User: The target is the putative mannosyltransferase YkcA/B-like C-terminal domain-containing protein from Actinomycetes.

Target sequence: MGGLLNGSDVSSEARARLGKNASDYVWAAAAIGSQNAASYQLATESPVMAIGGFNGSDPSPAPAQFKQYVQEGKIHYFLSGGTGPGGGQGTASEISSWVAKNFTEVTVDGATFYDLTKPRSSEN

Starting minibinder: SNYDEDEVYREAKATVRRVAKKYRGSYAKIHKELRKERKIILKKYGIDDMLLMIFFSQAIYLYRQ

In silico complex, binder last:
Amino acid sequence: MGGLLNGSDVSSEARARLGKNASDYVWAAAAIGSQNAASYQLATESPVMAIGGFNGSDPSPAPAQFKQYVQEGKIHYFLSGGTGPGGGQGTASEISSWVAKNFTEVTVDGATFYDLTKPRSSEN
Amino acid sequence: SNYDEDEVYREAKATVRRVAKKYRGSYAKIHKELRKERKIILKKYGIDDMLLMIFFSQAIYLYRQ
Repeated sequence: MGGLLNGSDVSSEARARLGKNASDYVWAAAAIGSQNAASYQLATESPVMAIGGFNGSDPSPAPAQFKQYVQEGKIHYFLSGGTGPGGGQGTASEISSWVAKNFTEVTVDGATFYDLTKPRSSEN
Repeated sequence: SNYDEDEVYREAKATVRRVAKKYRGSYAKIHKELRKERKIILKKYGIDDMLLMIFFSQAIYLYRQ
């Protein structure tokens, strides 16, 4: 399943991974863009945060607020697969960079997810 | 179609507030009840399922903000 940007099929592996323990979190995942997030919500029947709001470019949530949600255990995964960078000075780009630097990467059917409950150990 | 998108979004927001308040302390119950309510709203308005999911995603974010 290449890119999930248009609400195409979400892989069985992604559905299973995101749905497992989804009820332990406010959001099973956070994704960049409302259509992307909605595709995962439909497939998993669990809440997914749309970083960037309806348009994908809103400064919502602020990076500090996102970090706070992660520290509070409210979000399980960050979904980076199938989207480009968050754009110029956008909130999404800053969030993506912070997640990739600090959390464990998980490959799910060729897509990159990050487990926000498993901080990455130091790396080169 | 017989729906106004703003009306459906307002209903989605009200629904999220009502369910999250009623079942405070249990994400499992909140998630389960929101799935039920989404299906009711889909049938009531005939709205596109992707669009309604977008509304619910934003409504949950606003409530938890």

All structures and binding outcomes here are computed, with no experiments behind them.

In the first trial, binder His31 starts against target Pro47, and binder Met50 against target Gln35, Ala38, Ser39 and Leu42. Real talk, is p.His31Arg/p.Met50Glu bad news for binding?

Expert: Yes, predicted binding suffers, and no reliable complex emerges. Glutamate may bring charge into a partly nonpolar patch, but either swap could be responsible.

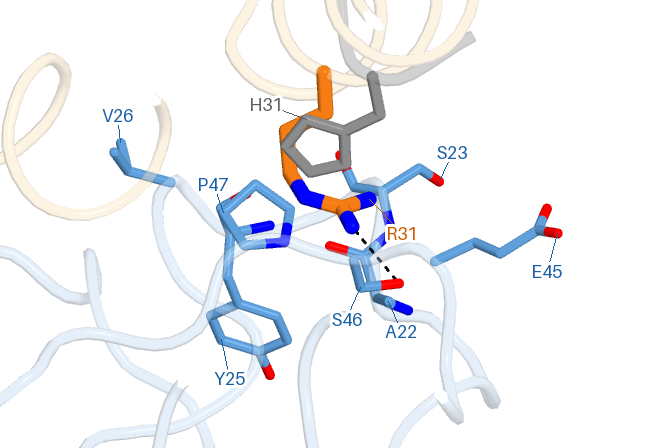
Swap p.His31Arg near target Tyr25, Glu45 and Pro47, with the old side chain gray, the new one orange and target residues blue. Each close-up shows one of several predicted models, with close polar atoms joined by dashes; the text follows the consensus of the predictions, so the two can differ.

User: Binder Arg35 hydrogen-bonds to target Glu45's backbone, and binder Gln58 touches target Phe54. I only have budget for improvements. Does p.Arg35His/p.Gln58Ile qualify?

Expert: It doesn't; predicted binding goes down. The binder's placement is too uncertain to explain why.

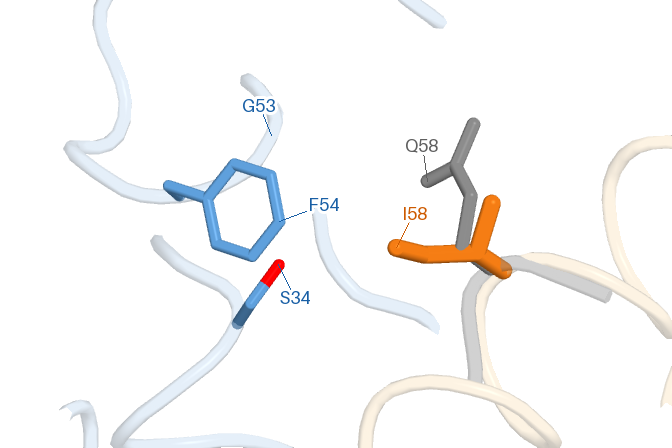
Swap p.Gln58Ile near target Ser34, Gly53 and Phe54.

User: Should p.His31Phe, which replaces the helix 2 histidine against target Pro47, be avoided?

Expert: Yes, modelled binding drops. No dependable pose results, but the site may prefer histidine's smaller, polar ring.

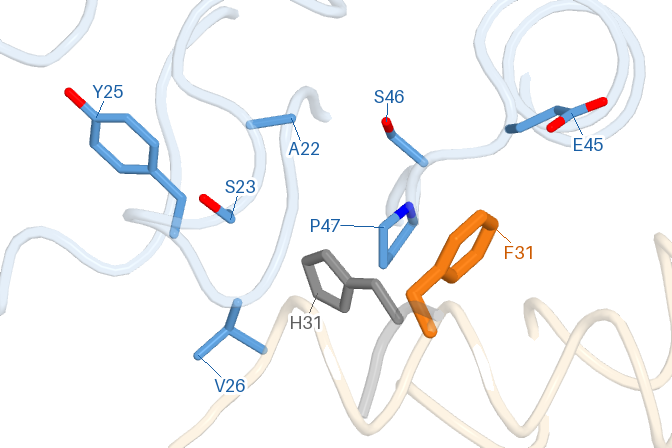
Swap p.His31Phe near target Tyr25, Val26 and Pro47.

User: Binder Ala28 grazes target Ser23, while binder Gln58 meets target Phe54. Does p.Ala28Tyr/p.Gln58Met leave binding unchanged?

Expert: No, predicted binding goes down. With the docking unresolved, neither swap can be singled out.

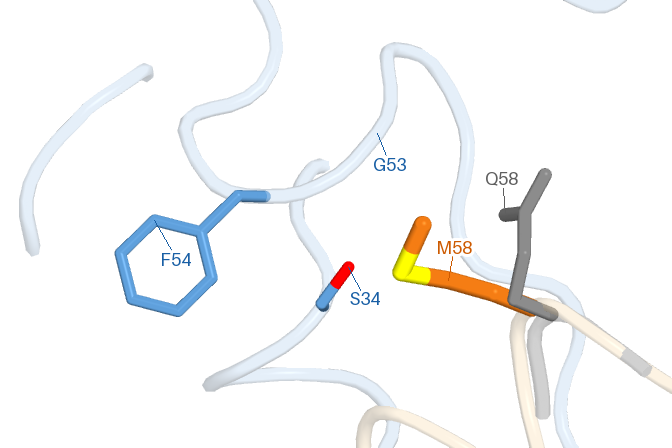
Swap p.Gln58Met beside target Ser34, Gly53 and Phe54.

User: Label p.Ala28Asn, at that same glancing contact with target Ser23, as gain, loss or neutral.

Expert: A predicted loss. The new pose is uncertain, and alanine's faint contact doesn't explain the result. The starting design remains the parent sequence.

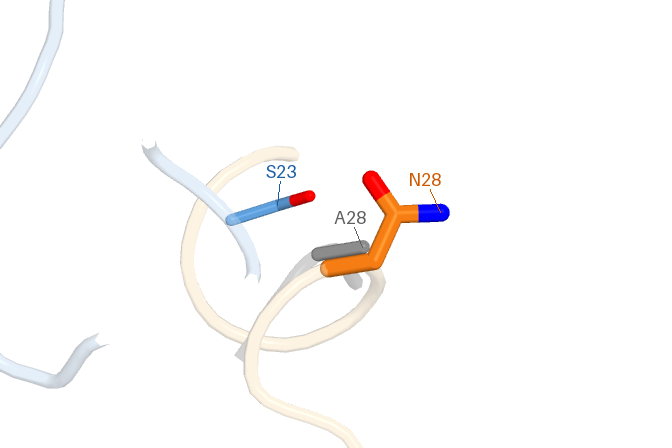
Swap p.Ala28Asn beside target Ser23.

User: Binder Tyr27 lies along target Ser23 through Val26. Binder Met53 touches target Ala38, Gln41 and Leu42, its backbone hydrogen-bonding to that glutamine. My supervisor asks: does p.Tyr27Leu/p.Met53Thr bind better than the parent sequence?

Expert: Yes, it's predicted to be far better, and becomes the parent sequence. Binder Leu27 contacts just target Tyr25 and Val26, while binder Thr53 keeps all three neighbours without the hydrogen bond. Smaller side chains may let helices 2 and 3 seat more comfortably, though their separate contributions are unknown.

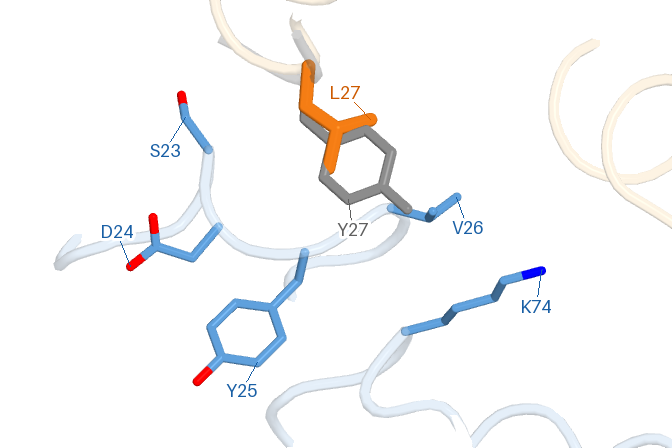
Swap p.Tyr27Leu near target Ser23, Asp24, Tyr25 and Val26.

User: Binder Tyr9, in helix 1, touches target Phe54, and binder Arg35 bonds to target Glu45's backbone. Frankly, is p.Tyr9Phe/p.Arg35His bad news?

Expert: No, good news: predicted binding rises, and both swaps carry forward. Binder Phe9 still meets target Phe54, and binder His35 rests against target Glu45 without the backbone bond. These contacts don't explain the gain. The same histidine appeared in a losing pair earlier, so context seems to matter.

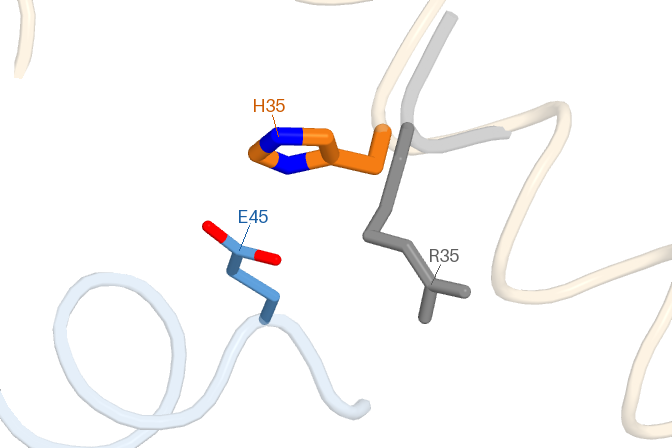
Swap p.Arg35His beside target Glu45.

User: Binder Leu27 covers target Tyr25 and Val26; binder Tyr61 meets target Met49, Ser60 and Pro61. Does p.Leu27Asn/p.Tyr61His fit my improvements-only budget?

Expert: It doesn't; computed binding falls steeply, with no trustworthy pose. Both replacements offer less nonpolar surface, which may weaken packing at these patches.

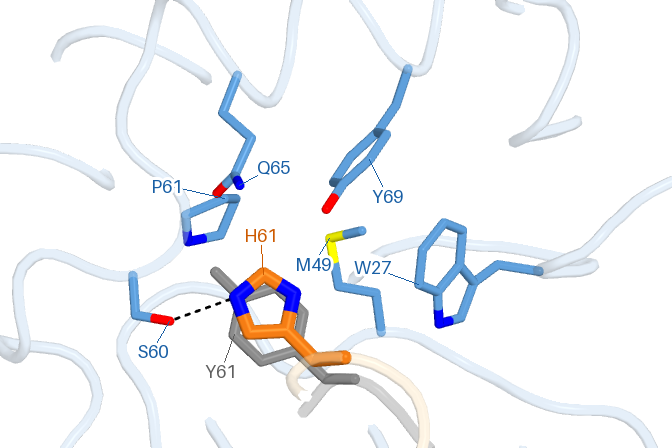
Swap p.Tyr61His near target Met49, Ser60, Pro61 and Gln65.

User: Binder Arg38 brushes target Leu42, and binder Met50 nestles among target Leu5, Asn6, Ala38 and Ser39. Should I avoid p.Arg38Glu/p.Met50Ser?

Expert: Yes, predicted binding drops sharply, and the binder can't be placed reliably. Serine is probably too short to fill methionine's space, though the accompanying charge reversal could also hurt.

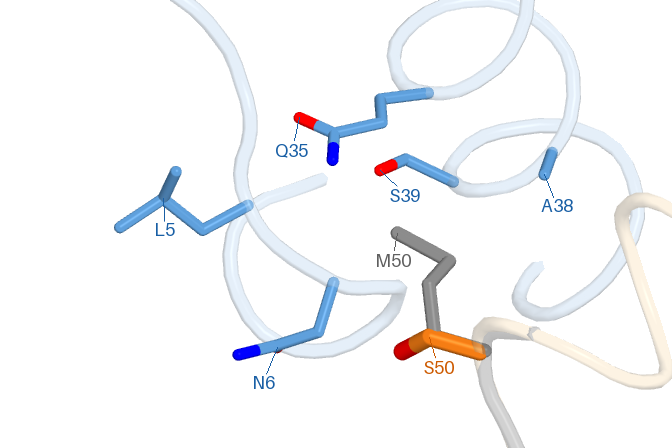
Swap p.Met50Ser, laid onto the parent sequence's pose, near target Leu5, Asn6, Ala38 and Ser39.

User: Binder His35 touches target Glu45; binder Thr53 sits against target Ala38, Gln41 and Leu42. Does p.His35Phe/p.Thr53Lys leave binding unchanged?

Expert: No, modelled binding is far worse, without a credible complex. A long, charged lysine may suit threonine's site poorly, and phenylalanine offers the target glutamate no polar partner.

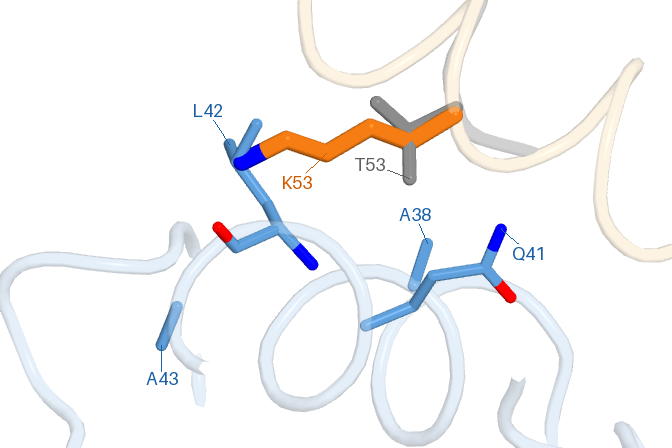
Swap p.Thr53Lys, laid onto the parent sequence's pose, near target Ala38, Gln41 and Leu42.

User: Binder Arg64, late in helix 3, leans on target Val26 and Trp27. Is p.Arg64Phe a gain, a loss or neutral?

Expert: A predicted gain, and it joins the parent sequence. Phenylalanine keeps both partners. An uncharged aromatic ring probably matches these hydrophobic residues better than arginine, whose charge is costly to shield from water.

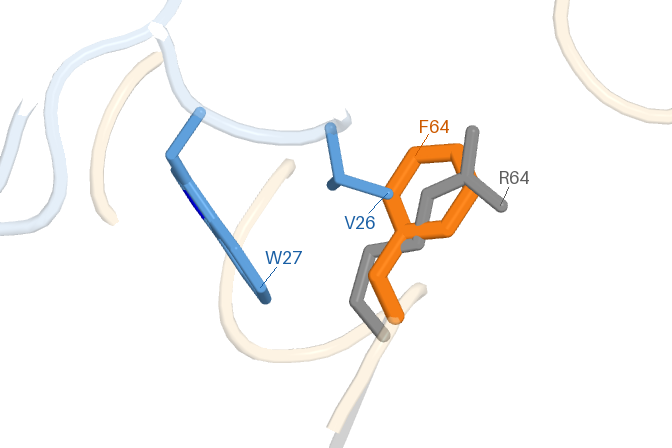
Swap p.Arg64Phe beside target Val26 and Trp27.

User: Binder His35 now hydrogen-bonds to target Glu45, and binder Met50 contacts target Asn6, Gln35, Ala38 and Ser39. For my supervisor: is p.His35Arg/p.Met50Leu better than the parent sequence?

Expert: No, it's predicted to be a far poorer binder. Arginine only skims target Glu45, while leucine keeps target Asn6 and Ala38 but trades Gln35 and Ser39 for Leu42. The lost hydrogen bond, leucine's branched shape or both may be responsible.

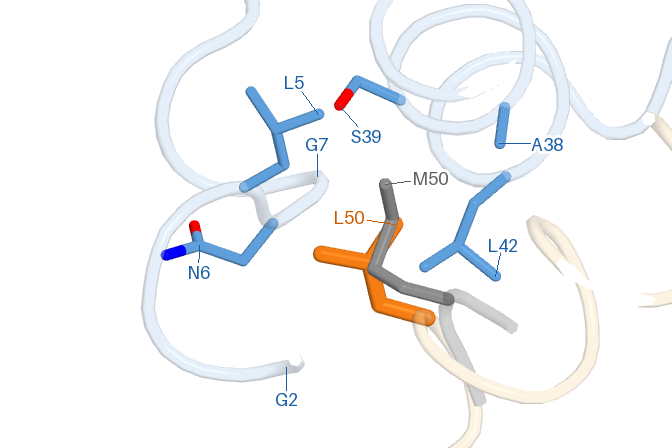
Swap p.Met50Leu near target Asn6, Ala38, Ser39 and Leu42.

User: Binder His31 touches target Pro47 and hydrogen-bonds to target Tyr25's backbone; binder Ser57 bonds to target Val48's backbone. Honestly, is p.His31Phe/p.Ser57Asn bad news?

Expert: Yes, expected binding suffers badly. Phenylalanine contacts target Val26 and Pro47 but cannot make histidine's bond. Asparagine keeps serine's bond and adds one to target Gln41. Elsewhere, binder Met50 loses target Gln35, and binder Phe55 and Gln58 lose target Phe54, suggesting that helix 3 sits less well.

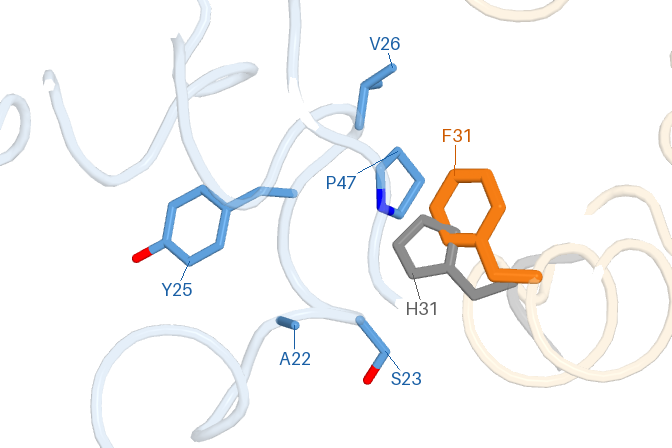
Swap p.His31Phe beside target Tyr25, Val26 and Pro47.

User: Binder Ala28 still hardly reaches target Ser23. If I fund only improvements, does p.Ala28Tyr alone qualify?

Expert: It doesn't; predicted binding is about flat, so alanine stays. Tyrosine makes fuller contact with target Ser23, but covering a small polar residue apparently adds little.

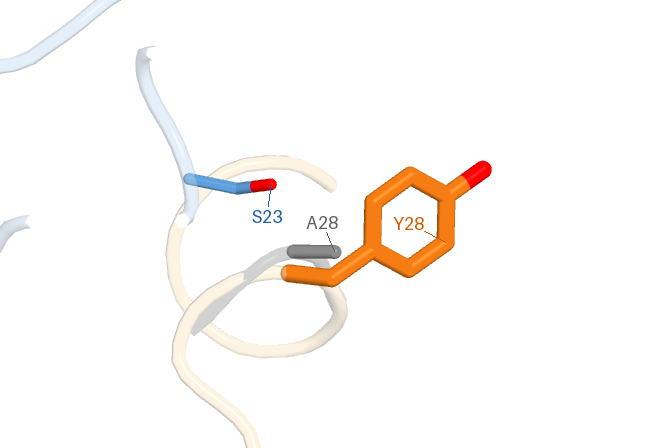
Swap p.Ala28Tyr beside target Ser23.

User: Binder Ser57 bonds to target Val48's backbone. Binder Tyr61 rests on target Met49 and Pro61 and hydrogen-bonds to target Ser60 and Gln65. Should p.Ser57Asn/p.Tyr61Phe be avoided?

Expert: Yes, computed binding drops heavily. Phenylalanine preserves the packing but, lacking a hydroxyl, loses both bonds. Asparagine again bonds to target Gln41 and Val48. Binder His35 loses its bond to target Glu45, and binder Asp49 and Met50 lose target Leu42 and Gln35, respectively. Asparagine may disturb the wider fit, but no trial isolates it.

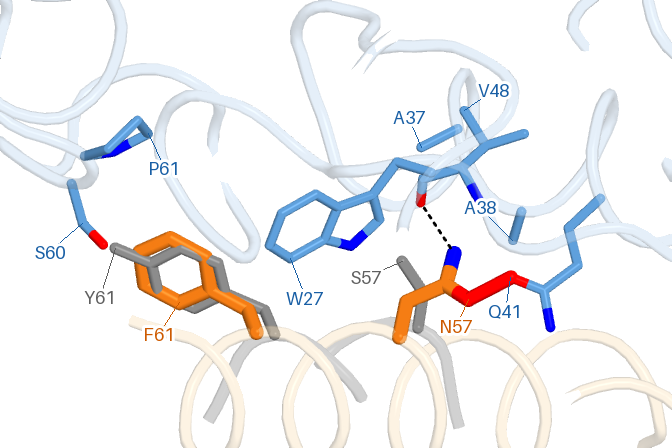
Swaps p.Ser57Asn/p.Tyr61Phe near target Gln41, Val48, Ser60 and Pro61.

User: Does p.Ser57Met, replacing the serine bonded to target Val48's backbone, leave binding unchanged?

Expert: No, predicted binding falls a long way. The binder adopts a different pose, with methionine against target Leu4, Gln35 and Phe54. The original arrangement probably needs a small hydrogen-bonding side chain here.

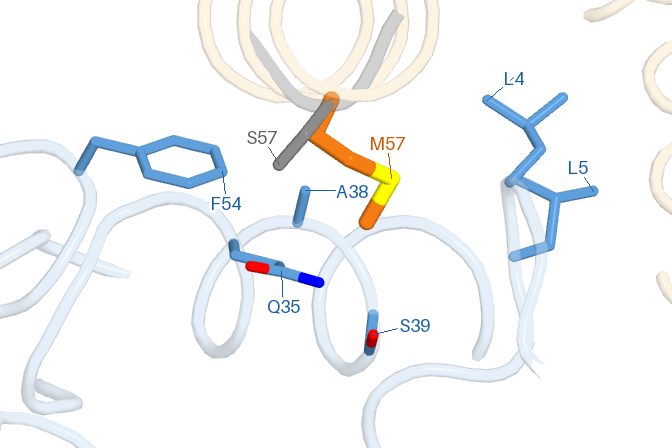
Swap p.Ser57Met, with the old binder laid onto the new pose, near target Leu4, Gln35 and Phe54.

User: Which design ranks highest overall, and what does this target want?

Expert: The best is p.Tyr9Phe/p.Tyr27Leu/p.Arg35His/p.Met53Thr/p.Arg64Phe, with a confidently modelled interface and far better predicted binding than the start.

Its sequence: SNYDEDEVFREAKATVRRVAKKYRGSLAKIHKELHKERKIILKKYGIDDMLLTIFFSQAIYLYFQ

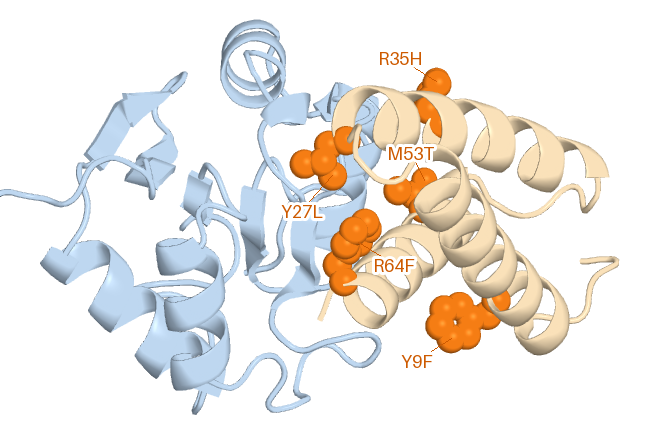
The whole final complex, with the target pale blue, the binder pale orange and side chains that differ from the start as orange spheres.

The predictions favor an interface carried by binder helices 2 and 3. On helix 2, they favor nonpolar Leu27 against target Tyr25 and Val26, with binder His31 and His35 hydrogen-bonding to target Tyr25's backbone and Glu45, respectively.

On helix 3, they favor flexible Met50 and compact Thr53 around target Ala38, and small, polar Ser57 at target Val48's backbone. Binder Tyr61 supplies a ring for packing and a hydroxyl for target Ser60 and Gln65, while hydrophobic binder Phe64 covers target Val26 and Trp27. Binder Ile54, Phe55 and Gln58 gather around target Phe54.

Single swaps argue against phenylalanine at binder position 31, asparagine at 28 and methionine at 57. Paired swaps warn, less certainly, against charge at 31, 50 or 53, shortening or branching at 50, and losing the hydroxyl at 61. An extra hydrogen bond brings no predicted gain in the variants that lose contacts elsewhere.